Nanobody variants against a Campylobacterales choline kinase

A tryptophan on a helix near the C-terminus, with a phenylalanine beside it, marked the site where a nanobody (VHH) was modelled against choline kinase from Campylobacterales. The structures and all effects on binding described here were computed, not measured.

Target sequence: MTKKQLQQHNIFENEKLLSFKLLKNQGFCNINYLLKTSKKRYLVRVFKNDSTVNISREFEFKVQKKAFKKGIAGRPQFLDNNKTFMVCEYLNGVHKYKLSKKELKNLVKTIKKLHSIKVQTKKLNLKEELKKYNHLSSKKAKKSILALNKEIKNLTAYKKQLVCSHHDLNPKNIIFNKNRIKFIDWEYTSISDCFFDLATICCEFDLTKKEERILLKTYFRKIVKKDIKKLDCYKNIYNQICKLWFISLEYNQGIKCQKN

Starting nanobody: EVQLVESGGGLVQPGGSLTLSCAASGFNDGYLRAAWYRQAPGKKRELVAGIYGVGTTIYDDSVKGRFTISRDNAKNSVYLQMNSLRAEDTAVYYCARSLTSNPLYLPYVWGQGTLVTVSS

Structure prediction before any mutation:
């Protein structure tokens, strides 16, 4: 990807490209560049060929556009016809790693907006996603897999509340700008229970029980004991998946980044 | 390209202390999952300590109370404070970091390792 190739694109015909620089903060799934023009700044995401992205780039662009219309994402400007890169609005703001009560409420309200997005796509199947751990043979790994499968089975006791879920709501994917909150990295978006994203927030920000009550009350407008238990079940699932990730690396000696 | 560089290994007497450091370059996200592993000669690599989210930690039972994993997001670095070292802690220590924040997906990178020798 070169500045000359981008300048030829009609989206930029009324702007002069001033600089095109590799960003220091690179993800696994993309090569990220800051593009400065005579008019504004853009994020250019050049897609890596990898197996970790579970949705099409067309779907990612579509869902991010819908999220932009709800005020919770940066505008996706352009998706390359050959699906090799995407141009998005560059977002200003900061990441936060400890939340005030007000910030937590605003974050949960922003998640409600996310969960109101209507899309048709594949549902997350937790059992299917976790089959990759079936080869782990140690006593500790088998115990963890068994505990995780038990928690997934326990989900049958709760009403399914399927929504458009981000599936990657950790501190680095949440941008605060004054009172506004926006999400980035929409590449894991699909349909799942709303408690997946809620439990992710609880675990990733290490929320206290009091803060979890604030989260549930903000999301559902009331606190119901069954929702507390359902949240605990999803939190246990999330934490067990994280633990299995650490255990799995004992078996993957010498494995590096999937590709250059 | 993401690279991890471990440092701080060396020779230390039983009961001593060392601090291992793992600095990341080419990838500046201090909130992804990170961990320390160790491999003694002739043995398999084993998890020592892990950290994820804003600061949730996991420890192997053999090091609990003696080792502390920590993270400095500004320096994009992960540390392992090792106290009350024992001969059985002798190993090459490896840093690993996830390349994605999503716990359902497994891409990661390893450092090249740093040797810790605990000997009288």
């Amino acid at each position: 990807m070169t500045k000359k190739q981008l300048q030829q694109h009609n989206i930029f015909e009324n702007e002069k490209l001033l600089s095109f620089k590799l960003l220091k903060n690179q993800g696994f799934c993309n090569i990220n560049y800051l593009l400065k023009t005579s008019k504004k700044r853009y994020l250019v995401r050049v897609f890596k060929n990898d197996s970790t992205v579970n949705i099409s780039r067309e779907f990612e662009f579509k869902v991010q556009k819908k999220a932009f219309k709800k005020g919770i994402a940066g505008r996706p400007q352009f998706l390359d016809n050959n699906k090799t890169f995407m141009v998005c609005e560059y977002l200003n703001g900061v990441h936060k790693y400890k939340l005030s009560k007000k910030e937590l409420k605003n974050l949960v309200k922003t998640i409600k907006k996310l969960h109101s997005i209507k899309v048709q796509t594949k549902k997350l199947n937790l059992k299917e996603e976790l089959k990759k751990y079936n080869h782990l043979s140690s006593k500790k790994a088998k115990k963890s897999i068994l505990a995780l499968n038990k928690e997934i089975k326990n989900l049958t006791a709760y009403k399914k509340q399927l929504v458009c879920s981000h599936h990657d709501l950790n501190p680095k994917n949440i941008i605060f700008n004054k009172n506004r909150i926006k999400f980035i990295d929409w590449e894991y978006t699909s349909i799942s229970d709303c408690f997946f994203d809620l439990a992710t927030i609880c675990c990733e920000f290490d929320l206290t029980k009091k803060e979890e009550r604030i989260l549930l009350k903000t999301y559902f407008r009331k606190i119901v004991k069954k929702d507390i238990k359902k949240l605990d079940c999803y939190k246990n699932i999330y934490n067990q998946i994280c633990k299995l990730w650490f255990i799995s690396l004992e078996y993957n000696q010498g494995i590096k980044c999937q590709k250059n | 390209e993401v690279q991890l560089v471990e440092s701080g290994g060396g020779l230390v007497q039983p009961g001593g202390s060392l601090t291992l450091s793992c600095a990341a370059s080419g990838f500046n996200d201090g909130y992804l999952r990170a961990a320390w592993y160790r491999q003694a000669p002739g043995k398999k690599r084993e998890l020592v300590a892990g950290i994820y989210g804003v600061g949730t930690t996991i420890y192997d039972d053999s090091v609990k109370g003696r080792f502390t994993i920590s993270r400095d997001n500004a320096k994009n670095s992960v540390y392992l404070q090792m106290n009350s070292l024992r001969a059985e802690d002798t190993a090459v220590y490896y840093c690993a970091r996830s390349l994605t924040s999503n716990p359902l997906y497994l891409p990661y990178v390893w450092g090249q390792g740093t040797l810790v020798t605990v000997s009288s």

Residues are numbered sequentially along each chain, not by an antibody scheme. In the starting complex, target Trp245 and Phe246 were surrounded by the nanobody's three binding loops (CDR1 to CDR3) and part of its framework. CDR2 also lay against target Glu204 and Asn239, while CDR3 reached a polar target loop containing His167, Asp168 and Asn170. Each variant was made from the best design so far and compared with it.

Changing arginine 33 to lysine in CDR1 made predicted binding stronger. The arginine had rested against target Trp245 and Phe246, and the lysine kept both contacts while also reaching Cys242. Both side chains are positively charged, but the slimmer tip of lysine may have fitted this helix surface better than a broad guanidinium group. Lys33 was carried forward.

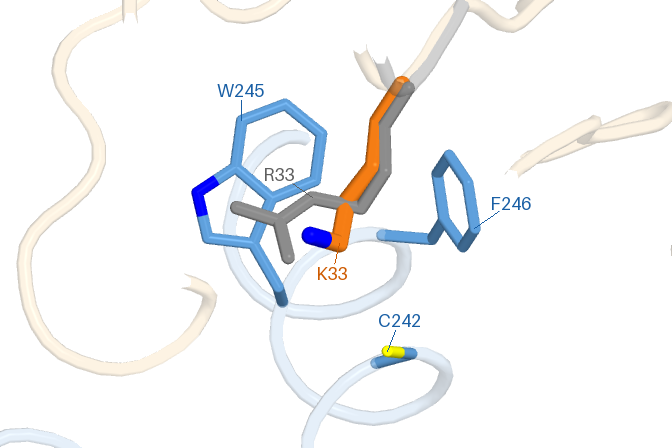
Arginine 33 (gray) to lysine (orange), with target Cys242, Trp245 and Phe246 in blue. Only one of the repeated predictions is pictured each time, with dashes for its possible hydrogen bonds; only those that persist from model to model count as bonds in the text.

Valine 54 to alanine, in CDR2, was predicted to be harmless, though no improvement. The valine had touched target Tyr97, Glu204 and Phe205 and shared a backbone hydrogen bond with Glu204, whereas the alanine lay against Asp206. New contacts elsewhere, including a backbone hydrogen bond between binder Gly26 and target Gln26, may have offset the loss. Val54 was retained.

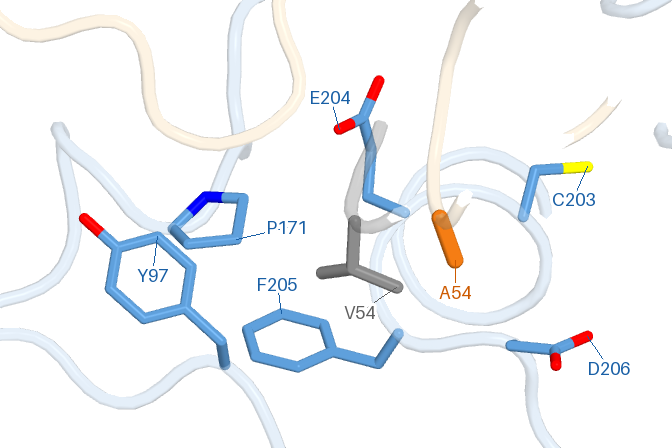
Valine 54 to alanine, with target Tyr97, Glu204, Phe205 and Asp206.

With tyrosine 52 changed to asparagine in CDR2, the nanobody was far less likely to bind, by the model. The tyrosine had hydrogen-bonded to target Asn239 and covered Cys242 and Phe246, but the asparagine only grazed Asn239. Binder Val54 also lost its backbone bond to target Glu204. The short amide probably could not replace a ring that supplied both reach and nonpolar surface, and Tyr52 stayed.

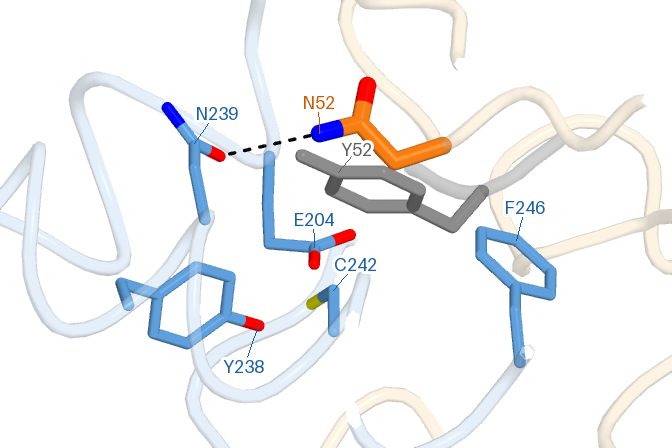
Tyrosine 52 to asparagine, with target Asn239, Cys242 and Phe246.

Glycine 53 to arginine, also in CDR2, left predicted binding about the same. Where the glycine had only brushed target Glu204, the arginine lay along Cys203, Glu204 and Tyr238 and hydrogen-bonded to Asn239. However, binder Tyr52 and Val54 lost their hydrogen bonds to target Asn239 and Glu204, respectively. The exchange appeared roughly even, and the change was not kept.

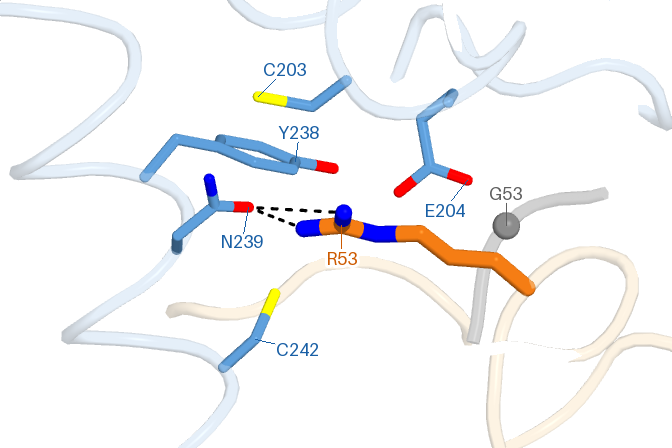
Glycine 53 to arginine, with target Cys203, Glu204, Tyr238 and Asn239.

Changing isoleucine 58 to tyrosine at the end of CDR2 made the nanobody neither more nor less likely to bind, by the model. The isoleucine had leaned on target Phe246, while the tyrosine met Lys243 instead. One contact on the helix seemed to serve as well as the other, and Ile58 remained.

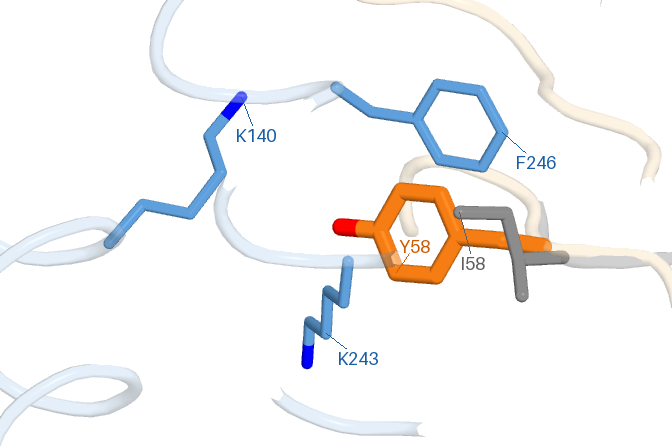
Isoleucine 58 to tyrosine, with target Lys140, Lys243 and Phe246.

Asparagine 28 to serine, in CDR1, was predicted to be neutral. In the best design so far, the asparagine made only marginal contact with target Asn25. The serine hydrogen-bonded to that residue and to the backbone of target Lys24. Such bonds may add little where water competes for the same groups, and the change was not adopted.

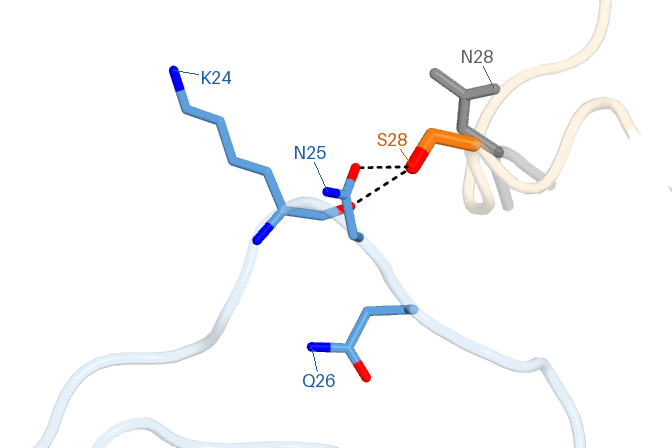
Asparagine 28 to serine, with target Lys24, Asn25 and Gln26.

When glycine 53 was changed to lysine in CDR2, predicted binding was weaker. The lysine touched target Cys203 and hydrogen-bonded to Asn239, while binder Val54 lost its contact with target Tyr97 and its backbone bond to Glu204. Unlike arginine here, lysine did not settle against target Glu204 or Tyr238, so it may have compensated less for disturbing the loop, despite new CDR3 contacts near the target's C-terminus. Gly53 was retained.

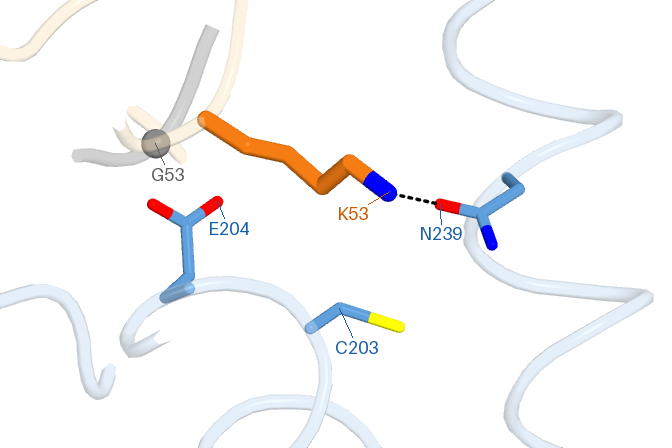
Glycine 53 to lysine, with target Cys203, Glu204 and Asn239.

Threonine 100 to isoleucine, in CDR3, was predicted to be helpful. The threonine had only skimmed target Cys29 and Tyr188, whereas the isoleucine sat against the rings of Phe28 and Tyr188. Binder Tyr105 also gained contact with target Val53 and a hydrogen bond from its backbone to target Trp245. A larger, nonpolar side chain probably suited these aromatic neighbours better than a hydroxyl did. Ile100 joined Lys33 in the best design so far.

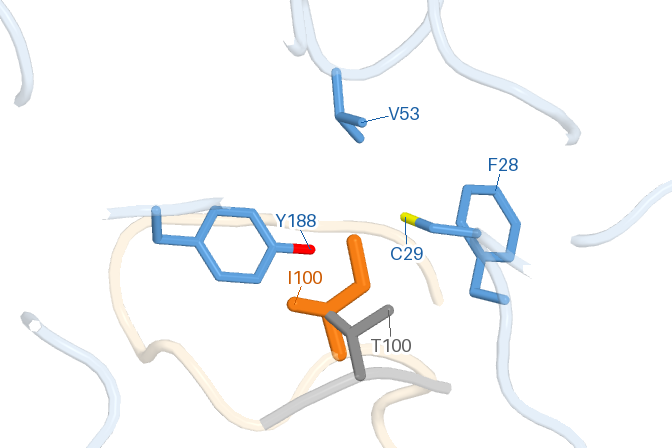
Threonine 100 to isoleucine, with target Phe28, Cys29, Val53 and Tyr188.

Changing leucine 106 to tryptophan in CDR3 made the nanobody less likely to bind, by the model. The tryptophan kept the leucine's contacts with target Lys132 and Tyr133, hydrogen-bonded to Tyr133, and reached Trp245, Gln253 and Gly254. Binder Tyr105, however, traded target Val53 for Asn54 and lost its backbone bond to Trp245. The bulky ring may have unsettled the loop, although the contacts alone did not explain the result. Leu106 stayed.

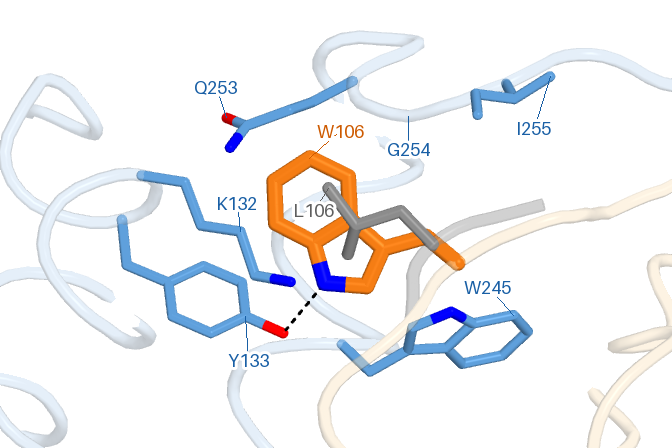
Leucine 106 to tryptophan, with target Lys132, Tyr133, Trp245, Gln253 and Gly254.

With alanine 34 changed to serine in CDR1, the nanobody was more likely to bind, by the model. Neither residue made more than glancing contact with target Phe246. Elsewhere, the backbone of binder Leu106 gained a hydrogen bond to target Trp245, and binder Ile58 lost a contact with target Lys243. The contacts at position 34 offered no explanation, so the benefit may have been indirect. Ser34 was carried forward with Lys33 and Ile100.

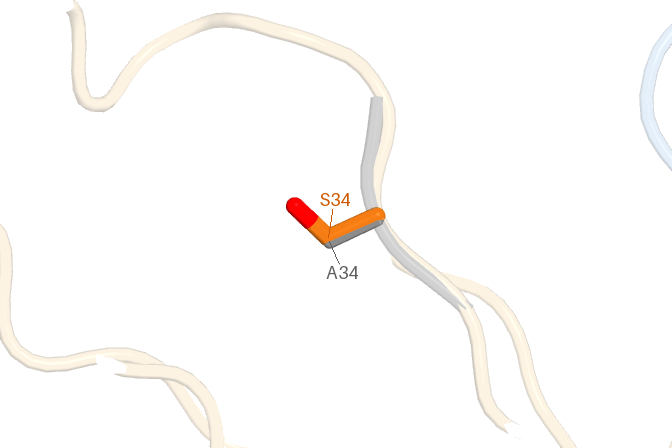
Alanine 34 to serine, with no target residue near enough to be drawn.

Glycine 50 to tryptophan, at the start of CDR2, made predicted binding much weaker. The glycine had scarcely met target Phe246, and the tryptophan pressed against both Lys243 and Phe246. At the same time, binder Tyr52 lost target Cys242 and Phe246, and binder Lys33 lost target Trp245. Glycine probably left room for these neighbours to close around the helix, and it was kept.

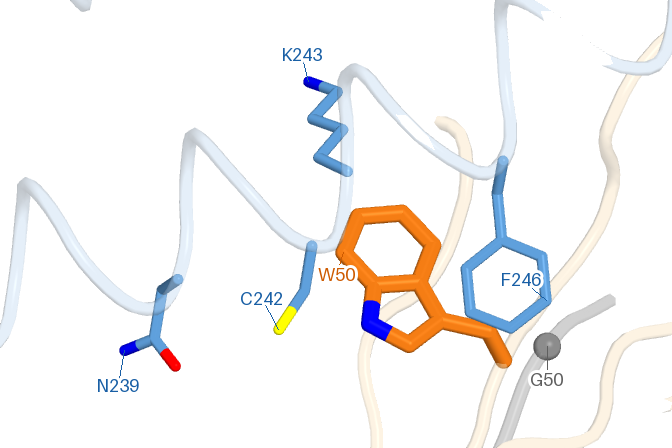
Glycine 50 to tryptophan, with target Cys242, Lys243 and Phe246.

Asparagine 102 to glycine, in CDR3, was predicted to be very harmful. The binder's backbone bond to target Asp168 survived, but the hydrogen bond to the backbone of target His167 and the contact with Tyr188 disappeared. Binder Ile100, Tyr105 and Leu106 also lost contacts. The asparagine, which was retained, likely anchored the loop in a way that flexible glycine could not.

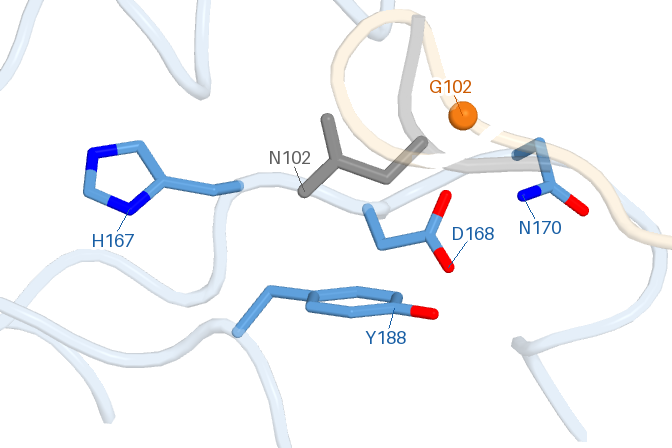
Asparagine 102 to glycine, with target His167, Asp168, Asn170 and Tyr188.

When valine 54 was changed to aspartate in CDR2, predicted binding was far weaker. The nanobody shifted on the target, and the valine's contacts with target Tyr97, Glu204 and Phe205 gave way to faint ones with Cys203, Asp206 and Asn239. Binder Tyr52 also lost its hydrogen bond to target Asn239. Because alanine had been tolerated, the likelier cause was placing a negative charge near target Glu204 and Asp206. Val54 stayed.

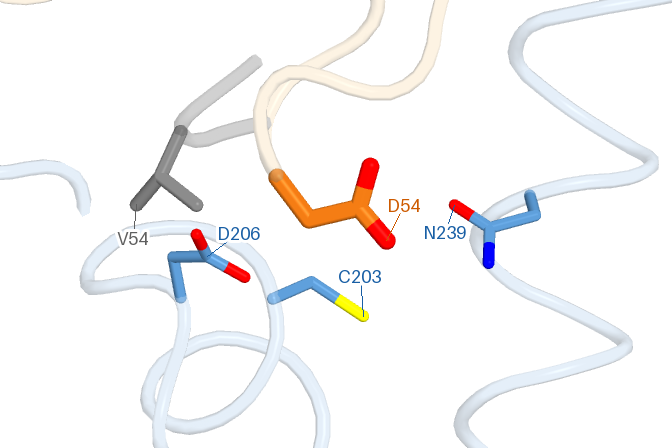
Valine 54 to aspartate, with the earlier binder overlaid on the new pose beside target Cys203, Asp206 and Asn239.

Changing lysine 33 to isoleucine in CDR1 left the nanobody much less likely to bind, by the model. The isoleucine still met target Trp245 and Phe246 but no longer reached Cys242, and binder Ile100 came away from target Phe28 and Val53. A shorter, branched and uncharged side chain apparently could not stand in for the lysine, which was kept.

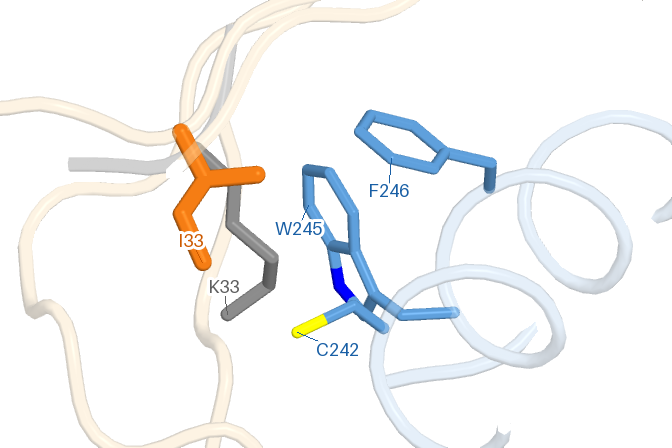
Lysine 33 to isoleucine, with target Cys242, Trp245 and Phe246.

Lysine 33 to proline was predicted to be harmful. Like isoleucine, proline touched target Trp245 and Phe246 without reaching Cys242, and binder Ile100 again lost target Phe28 and Val53. Of the residues tried here, only lysine reached Cys242, which may account for its advantage. The contacts did not make clear why proline cost less than isoleucine. Lys33 remained.

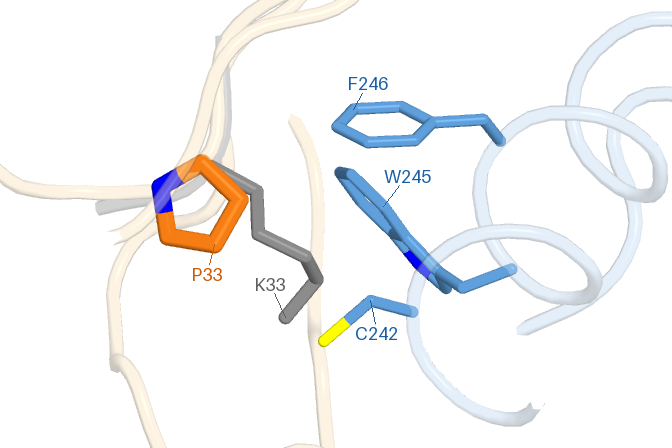
Lysine 33 to proline, with target Cys242, Trp245 and Phe246.

With tyrosine 31 changed to asparagine in CDR1, predicted binding was essentially unchanged. The asparagine kept the contact with target Pro171 but gave up Tyr97, and binder Ile100 lost target Val53. The pairing of the two tyrosine rings therefore seemed to contribute little. With nothing gained, Tyr31 was retained.

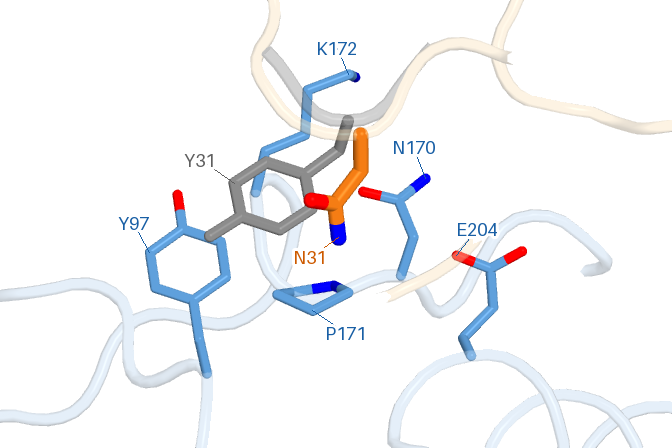
Tyrosine 31 to asparagine, with target Tyr97, Pro171 and Lys172.

Serine 98 to phenylalanine, in CDR3, made the nanobody far less likely to bind, by the model. The serine had sat against target Trp245, and the phenylalanine extended to Phe246 and Leu249 as well. Although binder Lys33 gained a salt bridge to target Glu204, binder Ile100 lost target Phe28 and Val53, and binder Leu106 lost target Lys132. The ring may have acted as a wedge beneath CDR3, and the change was not kept.

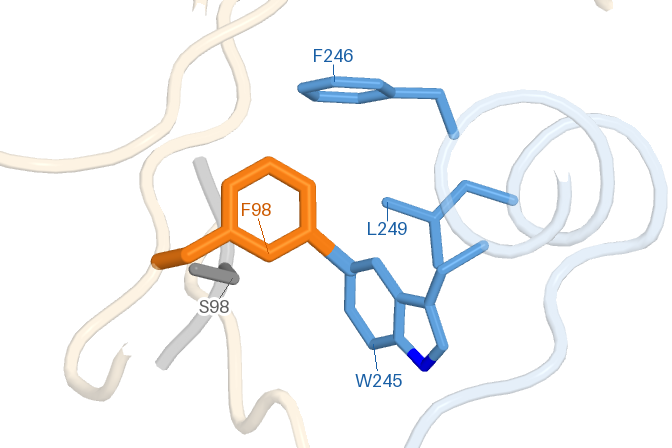
Serine 98 to phenylalanine, with target Trp245, Phe246 and Leu249.

The best design overall combined arginine 33 to lysine, alanine 34 to serine and threonine 100 to isoleucine. Its predicted binding was much stronger than that of the starting nanobody, and its interface was modelled with confidence.

Final nanobody: EVQLVESGGGLVQPGGSLTLSCAASGFNDGYLKSAWYRQAPGKKRELVAGIYGVGTTIYDDSVKGRFTISRDNAKNSVYLQMNSLRAEDTAVYYCARSLISNPLYLPYVWGQGTLVTVSS

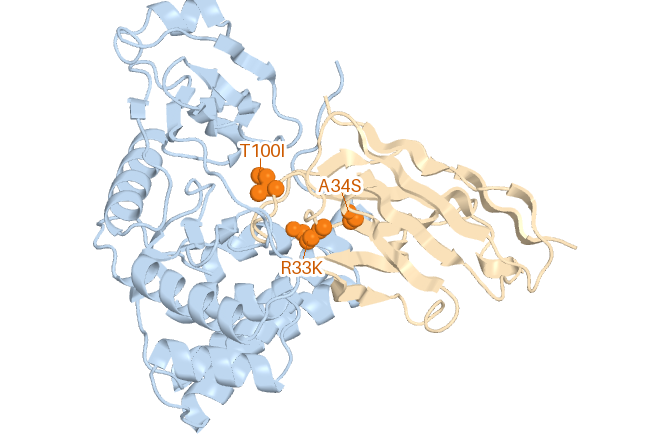
The whole final complex, with the target in pale blue, the nanobody in pale orange and the side chains that differ from the start as orange spheres.

Taken together, the predictions favored a binder that enclosed the target helix bearing Cys242, Trp245 and Phe246 while holding CDR3 against the neighbouring loops. On the binder, that meant a long, slender lysine at 33 and a tyrosine at 52 able to cover the helix and hydrogen-bond to target Asn239. In CDR3, it meant a nonpolar isoleucine at 100 against target Phe28 and Tyr188, and an asparagine at 102 bonded to the backbone of target His167. Serine was preferred to alanine at binder position 34, for reasons that remained unclear. Framework Tyr37, Leu47 and Trp110 of the binder also lined the helix but were not varied, and binder positions 28, 31 and 58 tolerated the changes tried.

The predictions disfavored large aromatic side chains in place of binder Gly50, Ser98 or Leu106, and a negative charge at binder position 54, where valine or alanine sat acceptably near target Glu204 and Asp206. Long basic side chains at binder position 53 were neutral at best. Added contacts were no guarantee of stronger predicted binding, especially when they came at the expense of those made by neighbouring residues.